A tryptophan on a helix of acyl carrier protein from Pseudomonadota is the landmark of the site addressed here, a largely helical surface where hydrophobic side chains lie among acidic ones. The binder is a 124-residue nanobody. Every structure, and every gain or loss described, is a computational estimate and not a measurement.

Target: MSTTETLVRDFIATTFPSEDGSDHPADASLLEGGVIDSIGVLTLVTWIEEAFGFTVEDEDVLPENLDSIASIVAYIDRKQYEAGQAA

Starting nanobody: QVKLEESGGGLVQAGGSLRLSCAASERTFRRNSMAWFRQAPGAEREFVAVIVVPVGITYYADSVKGRFTISRDNAKVTVYLQMNNLKREDTAVYFCAVIKNAAYYDDPNRVDYWGQGTQVTVSS

The two are predicted to dock like this:
């Protein structure tokens, strides 16, 4: 498990705790699974920006980027790579 | 310039406790993850603990889990390391660190700002 995935999983568990404490499959929908709601997406975006040091553009706030642990990790990894290339 | 000021180091007997403090000079750093690293004589700097913003989730090196606690004063940009049940192996210079990208929280080559360090010496 990557450091980024560990950070994402720990954030979700802390911020959106489940009653049974179960881990979420990496590819499971967080919205359809009831893990996060539309307000929770805003919280997630703010967390990503502060923890990883980049800006989440409005155009990136999409289910393909944010609706599963796997999608979130892939999005963060891609943005981190792009930031390193611009430097 | 960014200034990190560590304090609280010293000489302590094995089994004792110390509390380290790190104050940042820039208020903007209260939005950054902060960590402690340490360097024993002849060794490379190694990760000890991190507190990741904004939620404040903490991670520890295996060698210190259950003995050390990192915390942050929300009123100030001050990070603490409470060190309990100290061992001779904990003898090192302890460095405060600012980390802008938490994906690399345990990599000393990805630390953005270092403090000058404070010596902790654990005697038998």
């Amino acid at each position: 498990m990557s450091t980024t995935e560990t950070l994402v999983r720990d954030f979700i568990a802390t911020t959106f705790p489940s009653e049974d404490g179960s881990d979420h499959p990496a590819d499971a929908s967080l919205l359809e699974g009831g893990v996060i709601d539309s307000i929770g997406v805003l919280t997630l975006v703010t967390w990503i920006e502060e923890a990883f040091g980049f800006t989440v553009e409005d155009e990136d706030v999409l289910p393909e980027n944010l609706d599963s642990i796997a999608s979130i990790v892939a999005y963060i990894d891609r943005k981190q790579y792009e930031a390193g290339q611009a430097a | 310039q960014v200034k990190l000021e560590e304090s609280g180091g010293g000489l302590v007997q094995a089994g004792g406790s110390l509390r380290l403090s790190c104050a940042a000079s820039e208020r903007t750093f209260r939005r950054n993850s902060m960590a402690w690293f340490r360097q024993a004589p002849g060794a490379e700097r190694e990760f000890v603990a991190v507190i990741v913003v904004p939620v404040g989730i903490t991670y520890y090196a295996d060698s210190v889990k259950g003995r050390f606690t990192i915390s942050r004063d929300n009123a100030k940009v001050t990070v603490y390391l409470q060190m309990n049940n100290l061992k001779r192996e904990d003898t090192a210079v302890y460095f405060c660190a600012v980390i802008k990208n938490a994906a690399y929280y345990d990599d000393p080559n990805r630390v953005d700002y270092w403090g000058q360090g404070t010596q902790v010496t654990v005697s038998s």

Residues are numbered sequentially along each chain, without an antibody scheme. At the start, the nanobody's CDR1 forms a salt bridge from Arg31 to target Glu50. Its CDR2 lies against target Leu7, Asp10, Phe11, Thr14, Trp47 and Glu50, and its CDR3 reaches target Thr3, Leu7, Ala51, Phe52 and Gln80. Each variant is built on the incumbent, the best design so far, and compared with it.

Swapping in p.Pro54Asn and p.Ile57Arg is predicted to leave the nanobody a much weaker binder. In CDR2, Pro54 rests against target Trp47 and Glu50, and Ile57 against target Asp10. Arginine might seem a natural partner for that aspartate, but both edits replace nonpolar side chains with polar ones, and the variant cannot be placed reliably on the target.

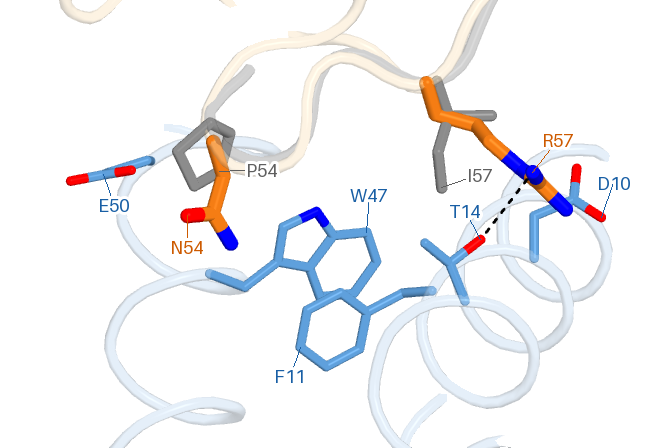
Edits p.Pro54Asn and p.Ile57Arg near target Asp10, Trp47 and Glu50, with old side chains gray, new ones orange and target residues blue. The close-ups each come from a single predicted structure, whose polar contacts are dashed; the description keeps to bonds found in a majority of the models.

The combination of p.Val55Tyr, p.Ala103Pro and p.Tyr105Leu is probably a far worse binder. Val55 in CDR2 contacts target Phe11 and Thr14, while in CDR3 Ala103 meets target Phe52 and Tyr105 covers target Thr3 and Leu7. No dependable complex emerges. Added bulk, a constrained backbone or the missing aromatic ring could each be responsible.

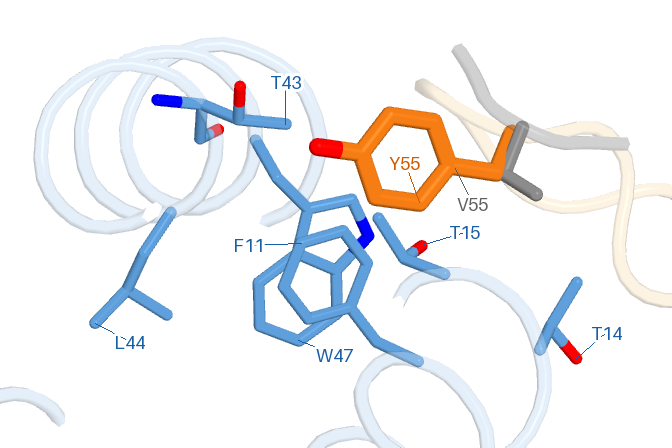
Edit p.Val55Tyr, overlaid on the incumbent's pose, near target Phe11, Thr14 and Trp47.

Introducing p.Ile57Asp, p.Tyr59Lys and p.Ala103Met sharply lowers the predicted affinity. Tyr59 in CDR2 lies against target Leu7 and Asp10 and hydrogen-bonds to the latter. Lysine cannot reproduce its flat ring, Asp57 would bring a like charge toward Asp10, and methionine needs more room than alanine. With the binding mode unresolved, these remain conjectures.

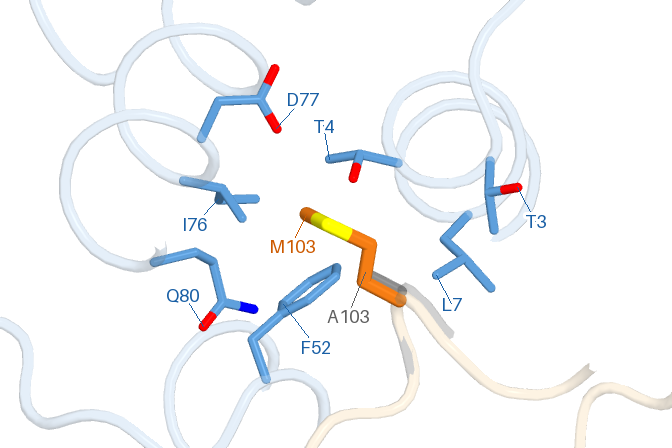
Edit p.Ala103Met, overlaid on the incumbent's pose, near target Leu7, Phe52 and Gln80.

Next to the incumbent, the variant carrying p.Ile57Met, p.Ala103Asn and p.Tyr105Lys is expected to bind far worse. Methionine keeps position 57 nonpolar, but the CDR3 edits put an amide and a charge where the incumbent meets target Phe52 and Leu7. Burying such groups is usually costly, although no trustworthy geometry is available to confirm that cause.

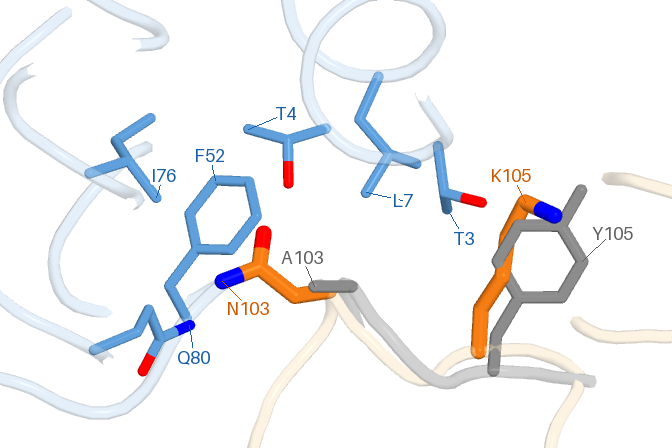
Edits p.Ala103Asn and p.Tyr105Lys, overlaid on the incumbent's pose, near target Thr3, Leu7 and Phe52.

With p.Ile57Ser in place, the nanobody is predicted to underperform the incumbent. Isoleucine sits against target Asp10, whereas the shorter serine only grazes it. This isolated edit suggests that reach and nonpolar surface are useful here, even beside an acidic residue.

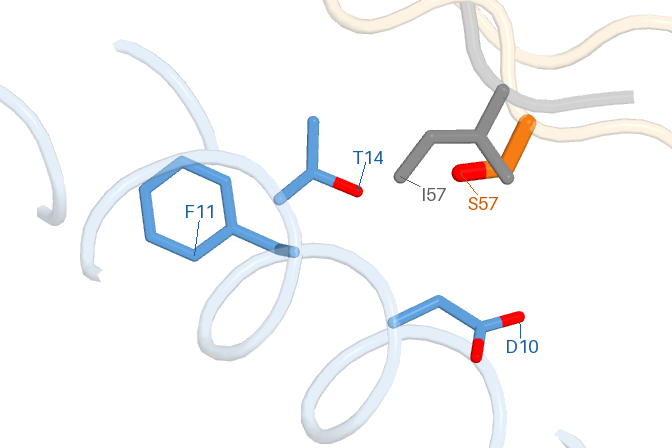
Edit p.Ile57Ser near target Asp10, Phe11 and Thr14.

The effect of p.Pro54Asp with p.Ala102Pro on binding is a probable severe impairment. Ala102 in CDR3 forms a main-chain hydrogen bond with the backbone of target Ala51, and proline restricts the main chain and has no amide hydrogen to donate. Asp54, meanwhile, would face the like charge of target Glu50. Either could explain why the variant finds no credible placement.

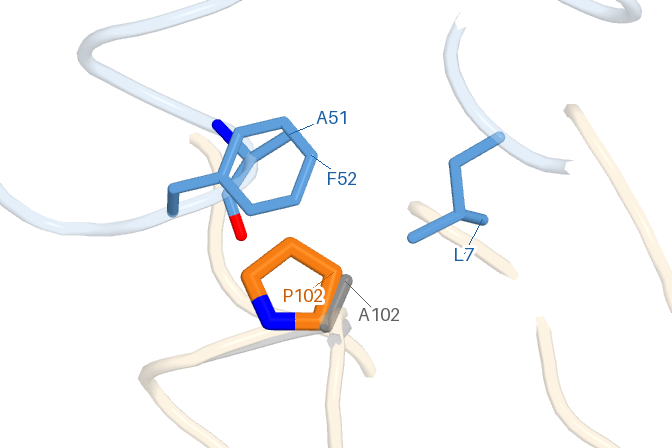
Edit p.Ala102Pro, overlaid on the incumbent's pose, near target Leu7, Ala51 and Phe52.

Swapping in p.Val53Phe and p.Tyr59Ile should, by computation, leave a much weaker binder. Val53 in CDR2 touches target Glu50, where a phenyl ring may be too large, and isoleucine at 59 lacks the hydroxyl with which tyrosine can bond to target Asp10. The complex becomes uncertain, and the edits' shares cannot be separated.

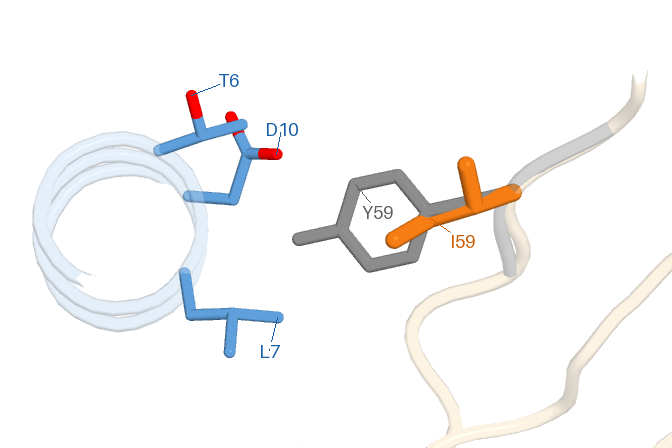
Edit p.Tyr59Ile, overlaid on the incumbent's pose, near target Thr6, Leu7 and Asp10.

The variant bearing only p.Tyr59Ser is probably a far worse binder. Serine retains a hydroxyl, but is presumably too short to deliver it to target Asp10 or to cover target Leu7. This edit alone removes any reliable binding mode, so it is plausible that losing Tyr59 also harms the lysine and isoleucine variants.

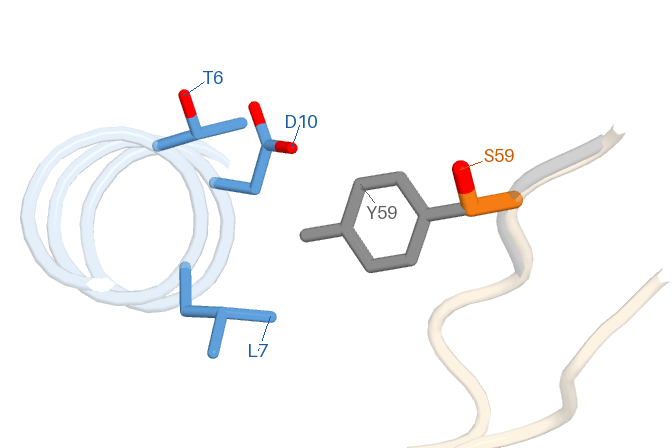
Edit p.Tyr59Ser, overlaid on the incumbent's pose, near target Thr6, Leu7 and Asp10.

Introducing p.Pro54Thr, p.Asn101His and p.Ala103Ser greatly lowers the modelled affinity. Asn101 in CDR3 hydrogen-bonds to target Gln80, and histidine would present its polar atoms differently. The other edits add hydroxyls beside target Trp47 and Phe52. The changes are modest in size, yet together they yield no convincing complex.

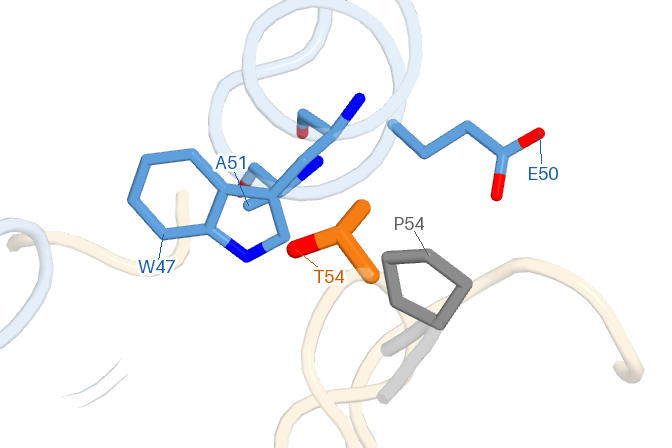
Edit p.Pro54Thr, overlaid on the incumbent's pose, near target Trp47, Glu50 and Ala51.

Compared with the incumbent, the p.Tyr105Ser variant is predicted to bind far worse. Tyrosine spreads over target Thr3 and Leu7, and serine offers little surface to replace it. The placement of the whole nanobody becomes doubtful, which suggests that this ring helps anchor CDR3.

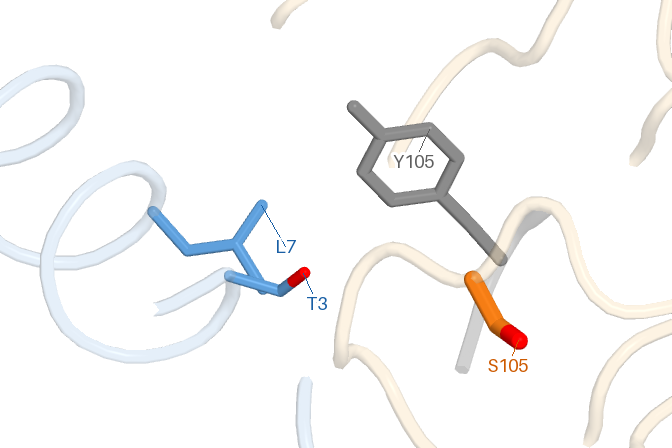
Edit p.Tyr105Ser, overlaid on the incumbent's pose, near target Thr3 and Leu7.

With p.Pro54Ile and p.Tyr105Trp in place, the nanobody is expected to fall well short of the incumbent. Both new side chains are hydrophobic, but they are larger than those that fit against target Trp47 and Glu50 and against target Thr3 and Leu7, respectively. No well-defined complex results, so shape may matter at one or both positions.

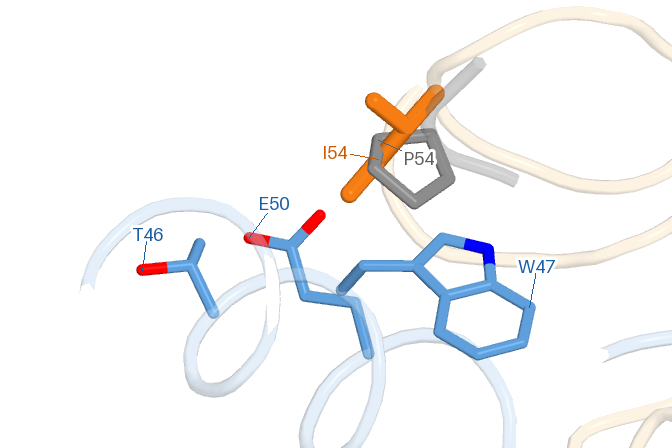
Edit p.Pro54Ile near target Thr46, Trp47 and Glu50.

For p.Pro54Thr, p.Val55Ile and p.Asn101Asp together, the computed effect is a large impairment. Threonine removes the proline ring beside target Trp47, isoleucine adds a carbon near target Phe11, and aspartate replaces the amide that bonds to target Gln80 with a charge. Without a dependable structure, no single edit can be blamed, and the starting design remains the incumbent.

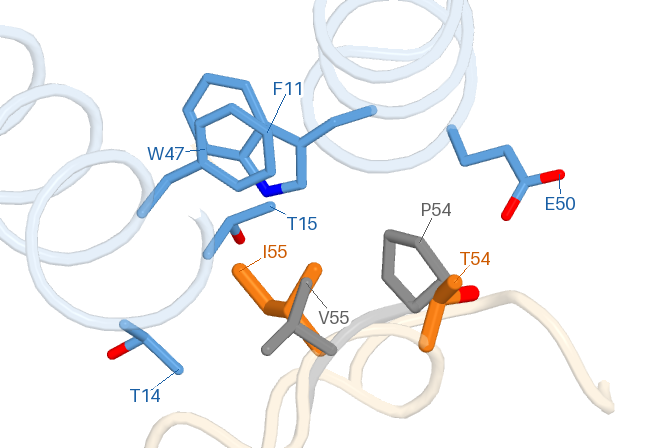
Edits p.Pro54Thr and p.Val55Ile, overlaid on the incumbent's pose, near target Phe11, Trp47 and Glu50.

Swapping in p.Val53Gly is predicted to leave the nanobody a stronger binder. Valine's contact with target Glu50 disappears, and glycine makes no persistent contact of its own. Pro54 also loses target Trp47, and Val55 loses target Thr14. These losses do not explain the gain, though glycine may let CDR2 settle with less strain. The edit is carried forward.

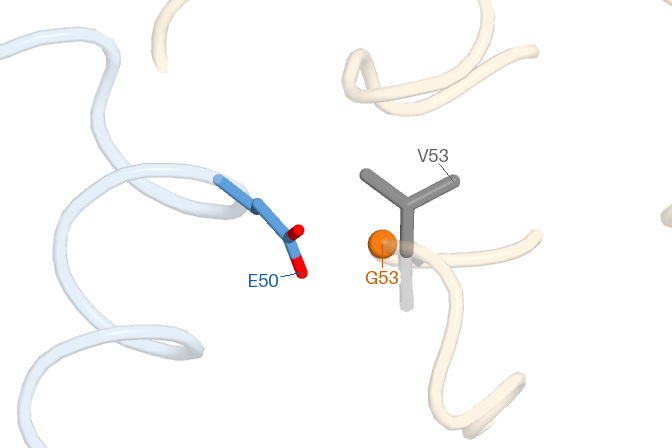
Edit p.Val53Gly near target Glu50.

Adding p.Arg31Lys, p.Tyr59Ser and p.Ala103Val probably makes a far worse binder. Lysine preserves the charge of Arg31, which lies against target Glu50, and valine enlarges the side chain facing target Phe52. The variant has no reliable placement, but p.Tyr59Ser has that effect by itself in the starting design, so little is learned about the other edits.

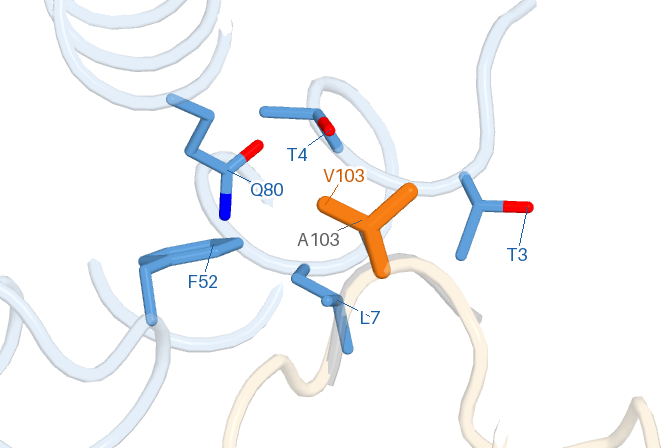
Edit p.Ala103Val, overlaid on the incumbent's pose, near target Leu7, Phe52 and Gln80.

Introducing p.Ile99Val and p.Arg110His raises the predicted affinity. Neither CDR3 position touches the target consistently, before or after, so contacts offer no explanation. An indirect effect on loop conformation is possible. Both edits join Gly53 in the incumbent.

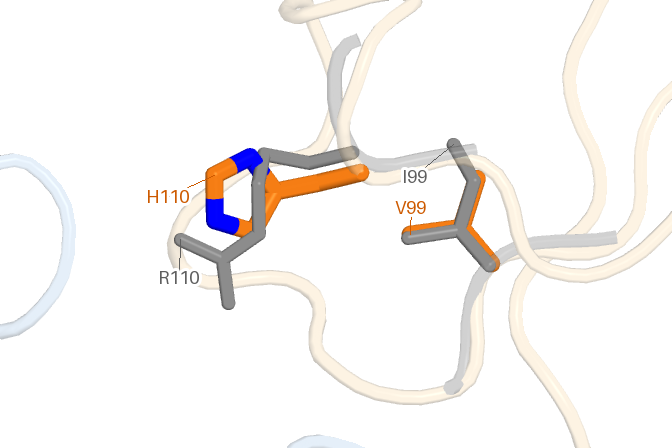
Edits p.Ile99Val and p.Arg110His, with no target residue close enough to be drawn.

Next to this incumbent, the variant with p.Pro54Ser, p.Val55Ile and p.Val99Ile is modelled to bind better. Where Pro54 only leans on target Glu50, Ser54 hydrogen-bonds to it, partly through backbone. Ile55 keeps valine's contact with target Phe11 and extends to target Trp47, while the restored Ile99 makes no lasting contact. A hydrogen-bond donor facing the acid and a larger aliphatic group beside the aromatic rings plausibly account for the gain, though neither is isolated. The earlier variant with Thr54 and Ile55 also carries Val53 and Asp101, so context may matter. All three edits are retained.

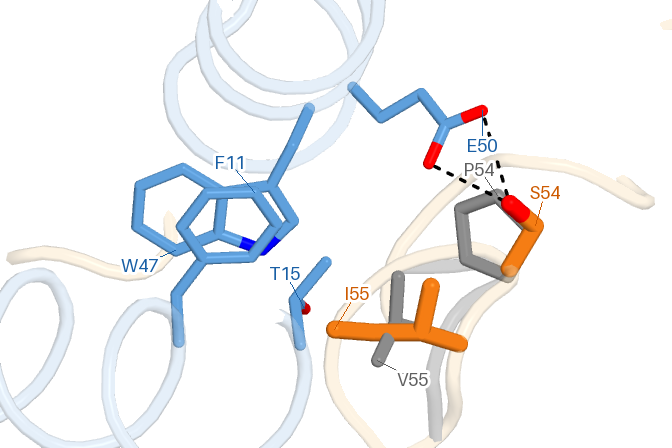
Edits p.Pro54Ser and p.Val55Ile near target Phe11, Trp47 and Glu50.

With p.Ala103Phe in place, the nanobody is predicted to underperform the incumbent by a wide margin. Phenylalanine keeps alanine's contact with target Phe52 and reaches target Thr3, and nanobody Asn101 now also touches Phe52. However, Tyr105 loses its hold on Thr3. The new ring seems to displace the tyrosine, and the added contacts do not compensate.

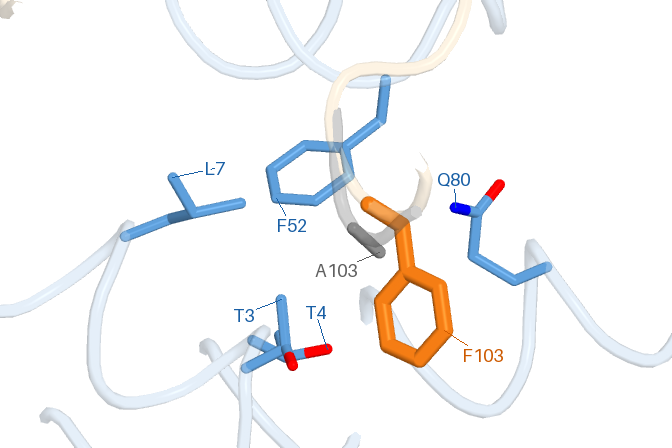
Edit p.Ala103Phe near target Thr3, Leu7 and Phe52.

The effect of p.Tyr105Arg on binding is a probable impairment. In the incumbent, tyrosine rests on target Thr3, whereas arginine only brushes Thr3 and Leu7. A flexible, charged side chain appears to be a poor substitute for the ring on this uncharged patch, and Tyr105 stays.

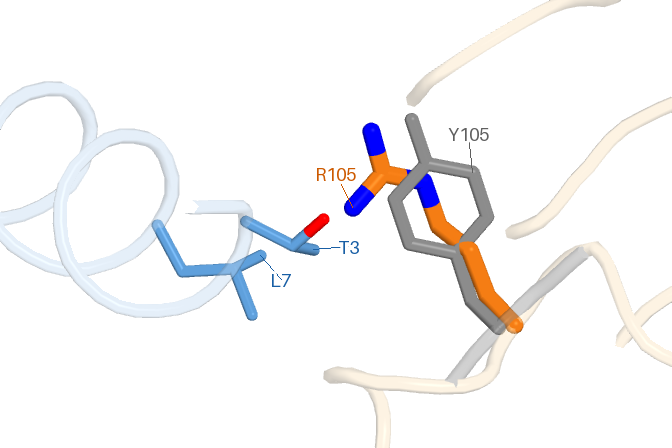
Edit p.Tyr105Arg near target Thr3 and Leu7.

The best design overall carries p.Val53Gly, p.Pro54Ser, p.Val55Ile and p.Arg110His. It is predicted to bind far better than the starting nanobody, and its interface is modelled with confidence.

Final nanobody: QVKLEESGGGLVQAGGSLRLSCAASERTFRRNSMAWFRQAPGAEREFVAVIVGSIGITYYADSVKGRFTISRDNAKVTVYLQMNNLKREDTAVYFCAVIKNAAYYDDPNHVDYWGQGTQVTVSS

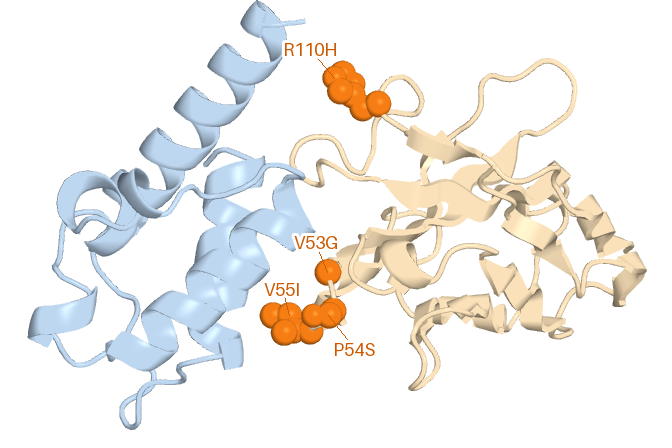
The whole final complex, with the target pale blue, the nanobody pale orange and side chains that differ from the start as orange spheres.

Against this target, the predictions favor a CDR2 with glycine at 53, a small hydrogen-bonding serine at 54 facing target Glu50, and isoleucine at 55 against target Phe11 and Trp47, the last two supported only in combination. They favor isoleucine at 57, which in the final model spans target Asp10, Phe11 and Thr14, and especially tyrosine at 59, covering target Leu7 while bonding to Asp10. Arg31 of CDR1 supplies the positive charge for Glu50.

In CDR3, they favor a small alanine at 103 against target Phe52 and tyrosine at 105 on target Thr3. The final model also holds this loop by hydrogen bonds, from Asn101 to target Gln80 and from the main chains of Lys100 and Ala102 to those of target Gly53 and Ala51. His110 accompanies a predicted gain but has no evident role at the interface. The clearest changes to avoid are shortening 57, 59 or 105 to serine, placing arginine at 105 and crowding 103 with an aromatic ring. Proline at 102 or 103 and acidic residues facing Asp10 or Glu50 also look unfavorable, though they appear only alongside other edits.